# Designing a Nanobody Against a BACON Domain, One Replacement at a Time

The target is a BACON domain-containing protein from *Chitinophaga cymbidii*, and the binder is a nanobody; residues are numbered sequentially along each chain as shown.

Target sequence: MIFSACSKDKDKPSGGNHKVVFKAVGSAGTSISTVVYVDGGGENVTKTDLSGSTWESGELTFSSSVQAISFGVQATGPNASATMKVQIFVDGVMKKESSGTGTILVPSATYYF

Starting nanobody sequence: QVQLQESGGGLEQAGDSLRLSCAASGLTSSINNSGWFRQAPGKEREFVAYIAWLIGSTYYTNSVKGRFTISRDNAKNTVYLQMNSLKPEDTAVYYCARAKEGGGVSYNEEDYYWGQGTQVTVSS

This is the structural model for those sequences.
Amino acid sequence: MIFSACSKDKDKPSGGNHKVVFKAVGSAGTSISTVVYVDGGGENVTKTDLSGSTWESGELTFSSSVQAISFGVQATGPNASATMKVQIFVDGVMKKESSGTGTILVPSATYYF
Amino acid sequence: QVQLQESGGGLEQAGDSLRLSCAASGLTSSINNSGWFRQAPGKEREFVAYIAWLIGSTYYTNSVKGRFTISRDNAKNTVYLQMNSLKPEDTAVYYCARAKEGGGVSYNEEDYYWGQGTQVTVSS
């Protein structure tokens, strides 16, 4: 279905207004332990006891009334050159990316609609 | 332009406590991880404490664990370092740092905005 810029749905919070994906992408040997995502109108979500060098939320739906979204990662790197990127995709488009480097990796990003 | 202003340094005796503050202005709405570094005479600048803004986790160099606590006040855009059980080896200029990106602990000076430093001197 093609999205429309007009209609009464503009004034209504609905579950279909924004499709968001949070992604974490680490270099080889990084290990993610925790992720957090937080918005100005939604729940704080924390996922612990994670593993691996990548993680993603899958597709999440945010109402049009949400004004900001945030995503953060706690990970370790094997050496000073290790990297961890956090990415925020809104409606299929990357809107924010932030990076950390080193053995302690705590990158985070915030996007304002 | 980002400006960081440290305060709270001074002359203390071993075993005393001291609290450093670092107020920031000119920051945009972006999230910035924050930390404290120090430089003793004749030594390189070294990591002391770091706080990840969103996650809230804290990290300390081994020589200060259990004695120093980093914290923040988001409403005042201010970061604190509570220094308890001070030792003569804690004598240094302490620098506040705010990460330009939401990254990890880096020793690359270009990754941070820096304050001018505040002197802490601990006599035996």
């Amino acid at each position: 279905m093609i999205f429309s810029a007009c209609s009464k749905d503009k004034d209504k919070p609905s579950g279909g207004n924004h499709k968001v994906v949070f992604k974490a992408v680490g270099s080889a040997g990084t290990s993610i332990s925790t992720v957090v995502y937080v918005d100005g109108g939604g729940e704080n979500v924390t996922k612990t006891d994670l593993s691996g060098s990548t993680w993603e939320s899958g597709e999440l739906t945010f109402s049009s009334s949400v004004q900001a979204i945030s995503f953060g990662v706690q990970a370790t790197g094997p050496n000073a050159s290790a990297t961890m990127k956090v990415q925020i995709f809104v409606d299929g488009v990357m809107k924010k990316e932030s990076s950390g480097t080193g053995t302690i990796l705590v990158p985070s990003a915030t996007y304002y609609f | 332009q980002v400006q960081l202003q440290e305060s709270g340094g001074g002359l203390e005796q071993a075993g005393d406590s001291l609290r450093l503050s670092c107020a920031a202005s000119g920051l945009t709405s972006s999230i910035n991880n924050s930390g404290w570094f120090r430089q003793a005479p004749g030594k390189e600048r070294e990591f002391v404490a770091y706080i990840a803004w969103l996650i809230g986790s804290t990290y300390y160099t081994n020589s200060v664990k259990g004695r120093f606590t980093i914290s923040r006040d988001n409403a005042k855009n201010t970061v604190y370092l509570q220094m308890n059980s001070l030792k003569p080896e804690d004598t240094a200029v302490y620098y506040c740092a705010r990460a330009k990106e939401g990254g990890g602990v880096s020793y690359n000076e270009e990754d941070y905005y820096w304050g001018q430093g505040t002197q802490v001197t601990v006599s035996s």

Every structure and every binding outcome below comes from computer modelling, not from laboratory measurement.

## 1. p.Asn33Ser in CDR1

Q: Is the p.Asn33Ser variant predicted to outperform the current lead, here the starting design, at binding?

A: No, it is predicted to underperform. In the lead, the side chain of Asn33 hydrogen-bonds to the backbone of the target's Val106, a loop residue. With Ser33 the model settles on no reliable placement, so no replacement contact can be read. Serine is also polar but shorter, so it may not reach the same partner. The starting design remains the lead.

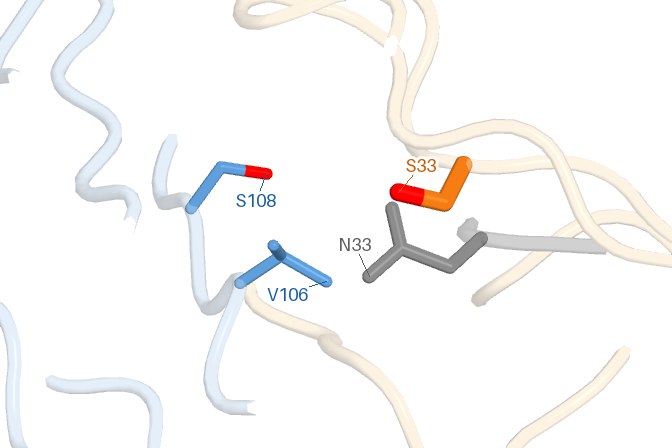
The p.Asn33Ser replacement, with the old side chain in gray, the new one in orange, and the target's Val106 and Ser108 in blue. Each close-up shows one of several predicted models, with close polar atoms joined by dashes; some don't hold up in repeat predictions, and the text doesn't count them.

## 2. p.Ile55Ala/p.Tyr59Leu in CDR2

Q: Relative to the current lead, is the p.Ile55Ala/p.Tyr59Leu variant predicted to be a tighter or a looser binder of the target?

A: Looser, and by a large predicted margin. In the lead, Ile55 lies against the target's strand residues Val36, Gly72, Val73 and Gln74. Tyr59 hydrogen-bonds to Gln74 and rests on the loop residues Ile104 and Val106. The variant's pose is too uncertain to show what survives. Alanine offers less nonpolar surface, and leucine has neither a hydroxyl nor an aromatic ring, so either change could plausibly hurt; the pair cannot say which does. The starting design stays in place.

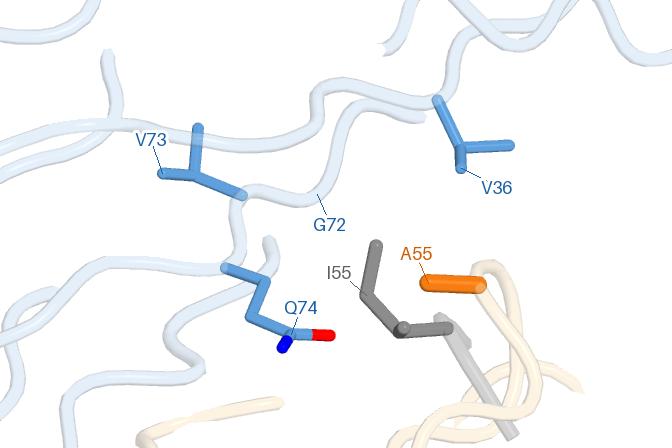
The p.Ile55Ala replacement beside the target's Val36, Gly72, Val73 and Gln74.

## 3. p.Ile31Ser/p.Val105Phe in CDR1 and CDR3

Q: Is the p.Ile31Ser/p.Val105Phe variant predicted to retain less affinity for the target than the current lead?

A: No, it is predicted to hold more. Ile31 sits against the target's Thr110, a strand residue; Ser31 hydrogen-bonds to it instead. At position 105, both valine and phenylalanine pack against the target's Ile104. Elsewhere, the binder's Glu101 gains a salt bridge with the target's Lys96, while Ser57 loses its hydrogen bond to Gln74. A polar serine plausibly suits a threonine partner better than isoleucine does, but the two replacements arrive together and neither can claim the gain. Both are carried forward.

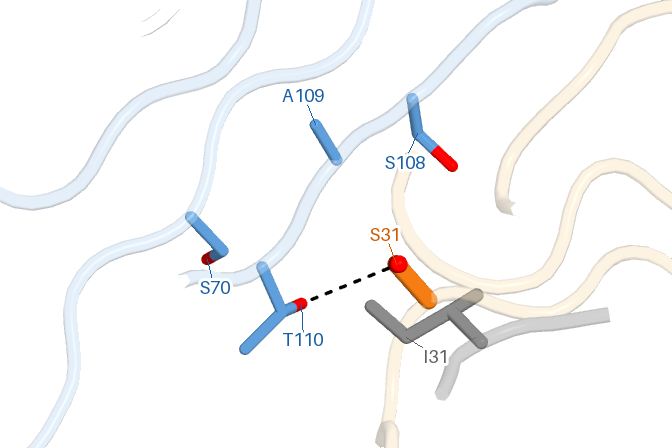
The p.Ile31Ser replacement near the target's Ser70, Ser108, Ala109 and Thr110.

## 4. p.Ile55Leu in CDR2

Q: Is the p.Ile55Leu variant predicted to outperform the current lead, which now carries Ser31 and Phe105?

A: No, it is predicted to underperform. Ile55 touches the target's Val36, Gly72, Val73 and Gln74; Leu55 keeps all of these except Gly72. The neighboring Leu54 gains a contact with Ser108, which does not make up the difference in the prediction. Leucine and isoleucine are equally greasy for practical purposes and contain the same number of atoms, so the likelier issue is side-chain shape. Ile55 stays.

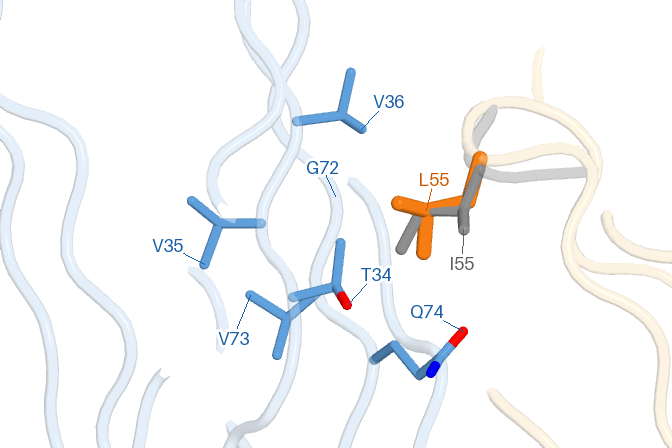
The p.Ile55Leu replacement against the target's Thr34, Val35, Val36, Gly72, Val73 and Gln74.

## 5. p.Ile55Gly in CDR2

Q: Relative to the current lead, is the p.Ile55Gly variant predicted to be a tighter or a looser binder of the target?

A: Looser, according to the prediction. Ile55's contacts with the target's Val36, Gly72, Val73 and Gln74 shrink to a marginal touch on Val36. The hydrogen bond between the binder's Ser31 and the target's Thr110 also disappears. Glycine has no side chain to cover this nonpolar patch, which probably accounts for at least part of the loss. The lead again keeps Ile55.

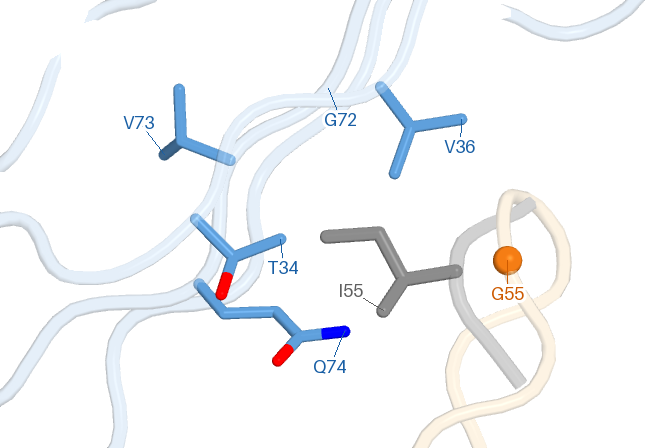
The p.Ile55Gly replacement near the target's Thr34, Val36, Gly72, Val73 and Gln74.

## 6. p.Gly104Trp in CDR3

Q: Is the p.Gly104Trp variant predicted to retain less affinity for the target than the current lead?

A: Yes, it is predicted to retain far less. Gly104 makes only slight contact with the target's Ser99, Gly100, Val106 and Pro107. Once tryptophan takes its place, the model no longer gives a trustworthy arrangement. A likely reason is size: the loop already runs close to the target here, and tryptophan is the bulkiest of the standard side chains. Gly104 is kept.

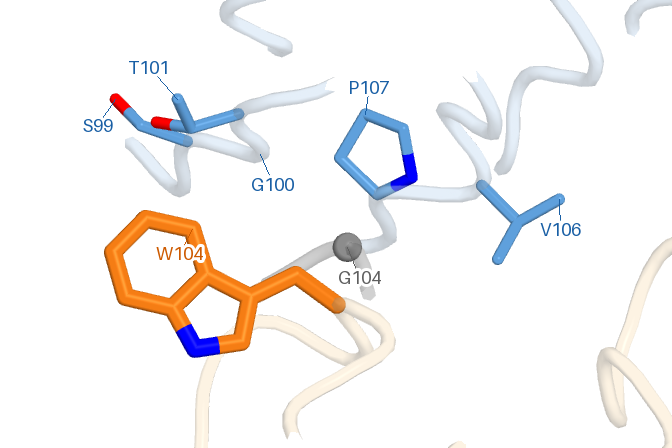
The p.Gly104Trp replacement near the target's Ser99, Gly100, Thr101, Val106 and Pro107.

## 7. p.Ile55Val in CDR2

Q: Is the p.Ile55Val variant predicted to outperform the current lead at binding?

A: Yes, it is predicted to outperform. Val55 still covers the target's Val36, Val73 and Gln74, giving up only the contact with Gly72. Nearby, the binder's Ser57 now packs against Gln74. Valine is nonpolar like isoleucine but slightly smaller, which may fit this patch more comfortably. Val55 joins Ser31 and Phe105 in the lead.

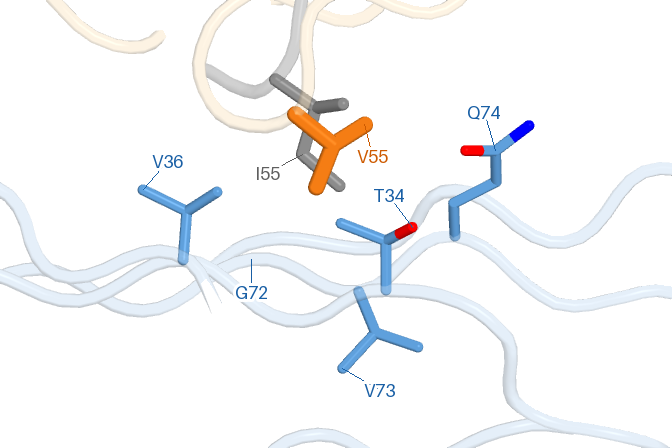
The p.Ile55Val replacement against the target's Thr34, Val36, Gly72, Val73 and Gln74.

## 8. p.Gly103Arg in CDR3

Q: Relative to the current lead, is the p.Gly103Arg variant predicted to be a tighter or a looser binder of the target?

A: Tighter, by the model's reckoning. Gly103 just grazes the target's Val106, and Arg103 forms no lasting contact with the target at all. The replacement adds a long, positively charged side chain, yet the modelled contacts show no partner for it, so they leave the improvement unexplained. Arg103 is carried forward alongside Ser31, Val55 and Phe105.

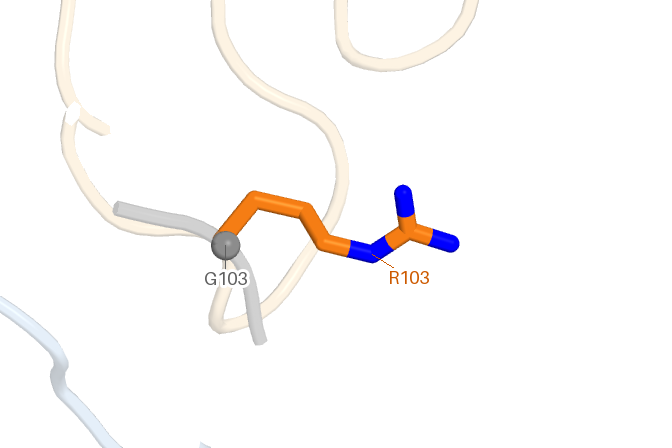
The p.Gly103Arg replacement, with no target residue close enough to be drawn.

## 9. p.Thr28Ile in CDR1

Q: Is the p.Thr28Ile variant predicted to retain less affinity for the target than the current lead?

A: No, it is predicted to retain about the same. The backbone of Thr28 hydrogen-bonds to the target's Tyr112, a strand residue, and that bond is not seen with Ile28, which has no stable contact of its own. The level result suggests that this bond contributes little to the predicted affinity. With no gain to bank, the lead keeps Thr28.

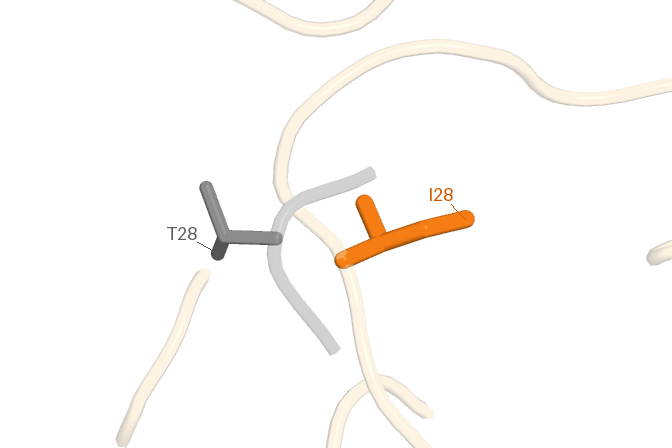
The p.Thr28Ile replacement, with no target residue near enough to appear.

## 10. p.Trp53Leu in CDR2

Q: Is the p.Trp53Leu variant predicted to outperform the current lead at binding?

A: No, it is predicted to underperform badly. Trp53 has no consistent contact with the target, so there is no obvious interaction to lose. The variant's own pose is unreliable and offers no further clue. Leucine is smaller and lacks the aromatic ring, but the contacts do not reveal why that should matter here. Trp53 remains.

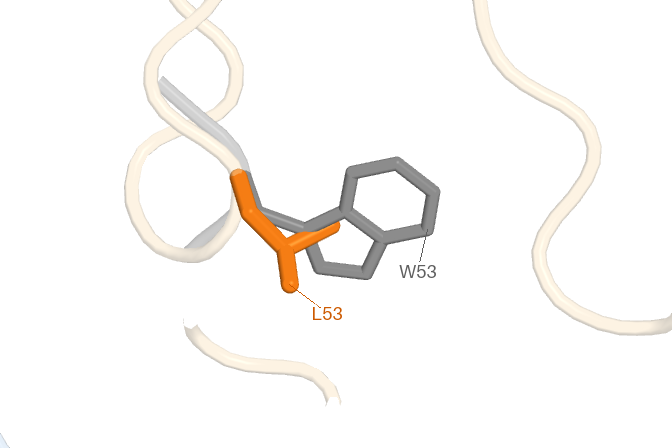
The p.Trp53Leu replacement, with no target residue within drawing distance.

## 11. p.Thr28Ile/p.Trp53Leu in CDR1 and CDR2

Q: Relative to the current lead, is the p.Thr28Ile/p.Trp53Leu variant predicted to be a tighter or a looser binder of the target?

A: Neither; its predicted affinity roughly matches the lead's. Thr28's backbone bond to the target's Tyr112 is lost, and neither Ile28 nor Leu53 holds a steady contact. The binder's Ser31, however, gains a backbone hydrogen bond to the target's Ser108 and packs against Ser108 and Ala109. These new contacts may offset the harm predicted for p.Trp53Leu alone, though why they appear is unclear. The lead is unchanged.

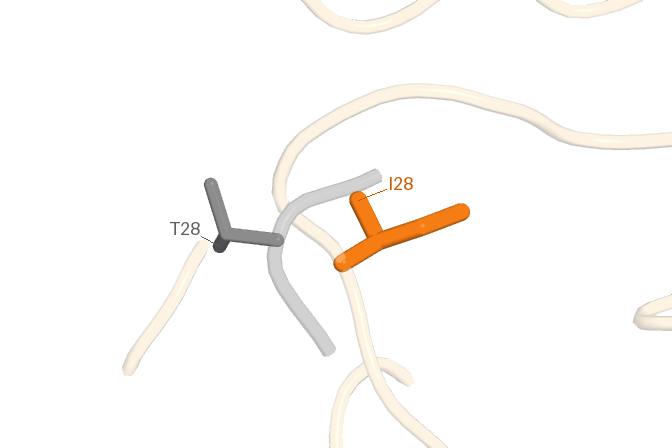
The p.Thr28Ile replacement from the double variant, with no target residue close enough to show.

## 12. p.Thr28Arg/p.Leu54Met in CDR1 and CDR2

Q: Is the p.Thr28Arg/p.Leu54Met variant predicted to retain less affinity for the target than the current lead?

A: Yes, it is predicted to retain far less. Yet contacts grow: Arg28 packs on the target's Tyr112, where Thr28 made a backbone hydrogen bond. Met54 reaches Val36, Ser70, Phe71, Gly72 and Ser108, where Leu54 meets only Phe71. Gly104 also gains a backbone-to-backbone bond with Ser99. The one recorded loss is Ser31's hydrogen bond to Thr110, which seems a thin explanation for so large a drop. The replacements are not separated, and neither is kept.

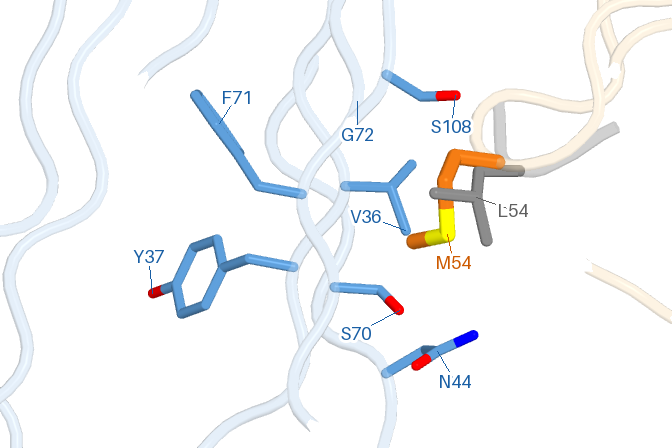
The p.Leu54Met replacement among the target's Val36, Tyr37, Asn44, Ser70, Phe71, Gly72 and Ser108.

## 13. p.Val55Ile in CDR2

Q: Is the p.Val55Ile variant, which restores the original residue, predicted to outperform the current lead at binding?

A: No, it is predicted to underperform by a wide margin. Ile55 touches everything Val55 does on the target (Val36, Gly72, Val73 and Gln74) and adds Thr34 and Val35. The binder's Tyr59 gains a hydrogen bond to Gln74, while Thr28 loses its backbone bond to Tyr112. More contact does not mean a better prediction here; the slightly larger side chain may simply be a poorer fit. Val55 stays.

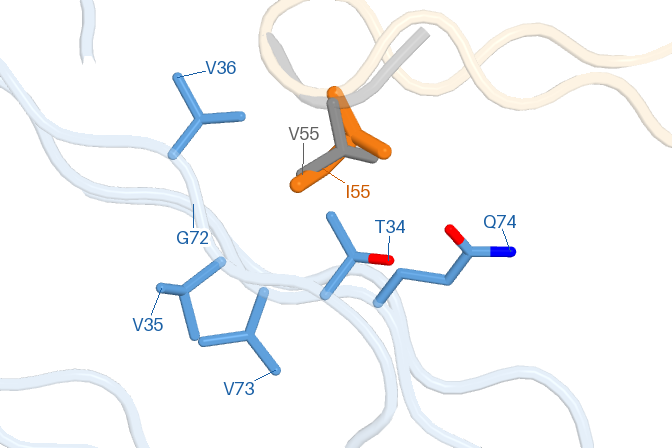
The p.Val55Ile replacement against the target's Thr34, Val35, Val36, Gly72, Val73 and Gln74.

## 14. p.Leu54Ile/p.Val55Leu in CDR2

Q: Relative to the current lead, is the p.Leu54Ile/p.Val55Leu variant predicted to be a tighter or a looser binder of the target?

A: Looser, with a large predicted drop. In the lead, Leu54 packs on the target's Phe71, and Val55 covers Val36, Gly72, Val73 and Gln74. No dependable pose emerges for the variant, so the fate of those contacts is unknown. All the side chains involved are nonpolar, which points toward size or shape rather than polarity. The double change cannot divide the blame, and the lead keeps Leu54 and Val55.

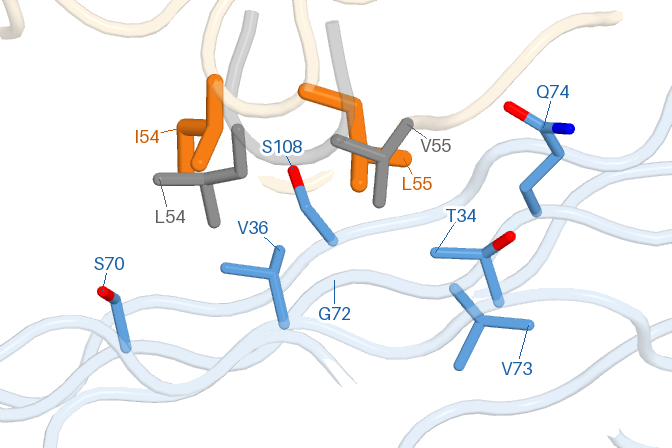
The p.Leu54Ile/p.Val55Leu replacements near the target's Thr34, Val36, Ser70, Gly72, Val73, Gln74 and Ser108.

## 15. p.Gly102Gln in CDR3

Q: Is the p.Gly102Gln variant predicted to retain less affinity for the target than the current lead?

A: Yes, it is predicted to retain far less. Gly102 only brushes the target's Ser98, Ser99, Pro107 and Ser108. Gln102 appears much busier: its backbone bonds to Ser98, its side chain bonds to Ser108 and to both the side chain and backbone of Thr110, and it packs on Ser108 and Ala109. These contacts do not explain the decline. Perhaps the added bulk carries a cost that they do not show. Gly102 is retained.

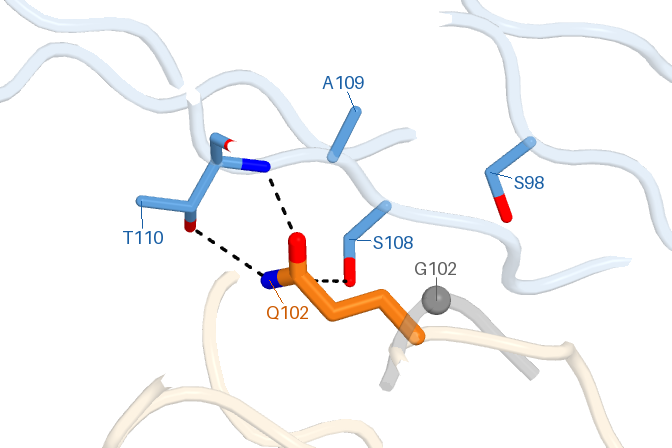
The p.Gly102Gln replacement near the target's Ser98, Ser108, Ala109 and Thr110.

## 16. p.Ser29Lys/p.Tyr59Val in CDR1 and CDR2

Q: Is the p.Ser29Lys/p.Tyr59Val variant predicted to outperform the current lead at binding?

A: No, it is predicted to fall far short. Ser29 lies at the fringe of the interface, lightly touching the target's Thr110 and Tyr112, while Tyr59 packs on Ile104 and Val106. The variant yields no pose firm enough to compare. Valine is smaller than tyrosine and not aromatic, so weaker coverage of those two loop residues is a reasonable suspicion, but the added lysine could also contribute. Neither replacement is adopted.

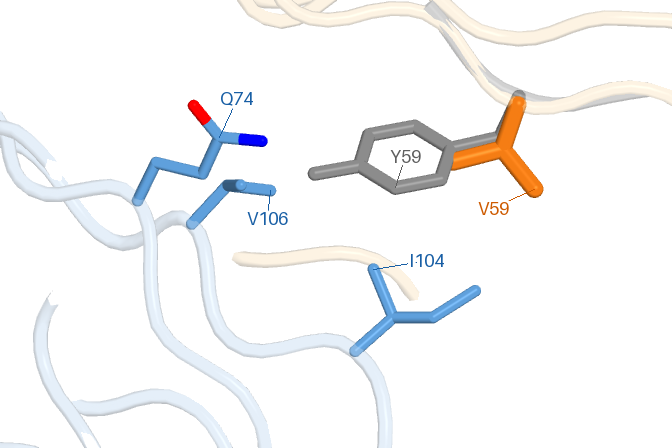
The p.Tyr59Val replacement, laid onto the earlier design's pose, beside the target's Gln74, Ile104 and Val106.

## 17. p.Tyr50Phe in CDR2

Q: Relative to the current lead, is the p.Tyr50Phe variant predicted to be a tighter or a looser binder of the target?

A: Neither; the two are predicted to bind about equally well. Tyr50 and Phe50 both make a light touch on the target's Val106. Elsewhere, the binder's Gly102 gains a backbone-to-backbone hydrogen bond with Ser108, and Ser31 loses its bond to Thr110. Phenylalanine keeps the aromatic ring and drops only the hydroxyl, which therefore seems dispensable here. The lead keeps Tyr50.

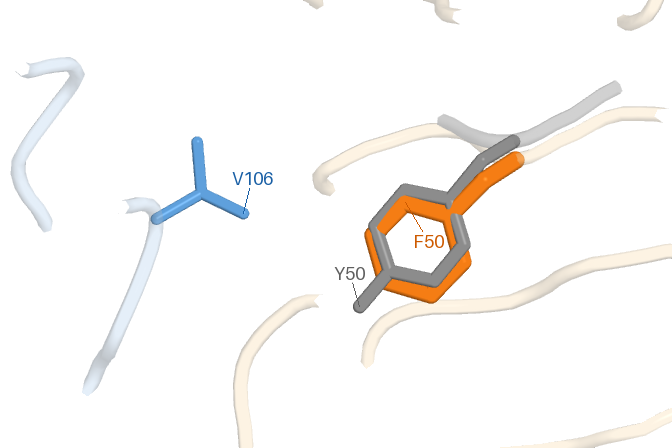
The p.Tyr50Phe replacement beside the target's Val106.

## 18. p.Val55Leu in CDR2

Q: Is the p.Val55Leu variant predicted to retain less affinity for the target than the current lead?

A: Yes, it is predicted to retain far less. Val55 lies on the target's Val36, Gly72, Val73 and Gln74, and the model finds no reliable pose with Leu55 in its place. Leucine is nonpolar too, but larger and differently shaped, so fit is again the likelier problem. Val55 stays in the lead.

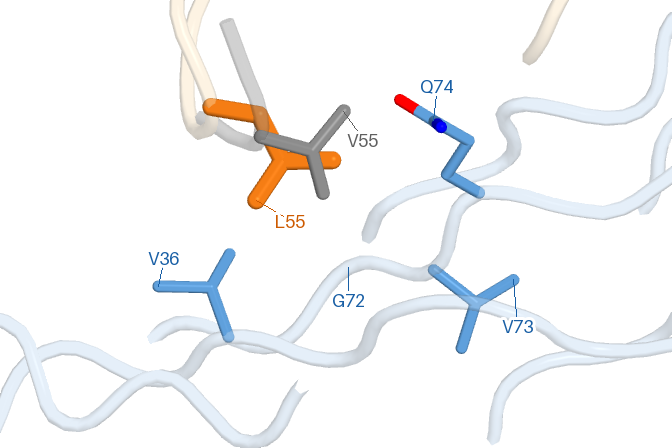
The p.Val55Leu replacement near the target's Val36, Gly72, Val73 and Gln74.

## The final design

The best design overall is the starting nanobody with p.Ile31Ser/p.Ile55Val/p.Gly103Arg/p.Val105Phe. It is predicted to bind far better than the start, and its modelled interface carries moderate confidence.

Final nanobody sequence: QVQLQESGGGLEQAGDSLRLSCAASGLTSSSNNSGWFRQAPGKEREFVAYIAWLVGSTYYTNSVKGRFTISRDNAKNTVYLQMNSLKPEDTAVYYCARAKEGRGFSYNEEDYYWGQGTQVTVSS

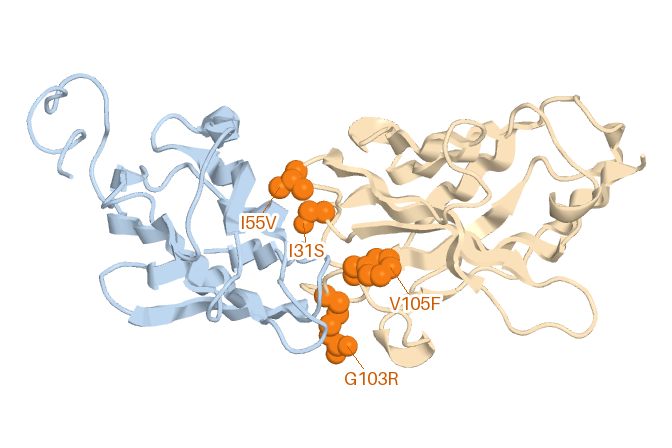
The whole final complex, with the target in pale blue, the binder in pale orange, and the side chains that differ from the start as orange spheres.

## What this target wants from a binder

The predictions favor a mid-sized nonpolar side chain at binder position 55, facing the target's Val36, Gly72, Val73 and Gln74. Valine does best there; glycine, leucine and isoleucine all fare worse, and alanine is tried only alongside another change. Next to it, Leu54 on the target's Phe71 is the safe choice, although methionine and isoleucine are tested only in pairs.

Around the target's Ile104 and Val106, the predictions favor Asn33 for its side-chain hydrogen bond and aromatic residues at 59 and 105. The case for Tyr59 and Phe105 is softer, since each is tested only in combination. Position 50 accepts tyrosine or phenylalanine equally. Ser31, which bonds to the target's Thr110, arrives with Phe105 and shares its credit. Glu101, paired with the target's Lys96, offers a sensible match of opposite charges but is never varied.

In CDR3, avoid glutamine at 102 and tryptophan at 104; keep both glycines. Arginine at 103 is favored for reasons the contacts do not show. Trp53 is best left alone: leucine there is predicted to be harmful by itself, though not when Ile28 accompanies it. Ile28 alone changes little.

Finally, do not judge a replacement by how many contacts it adds. Ile55 and Gln102 both touch more of the target than the residues they replace, and both are predicted to bind far worse.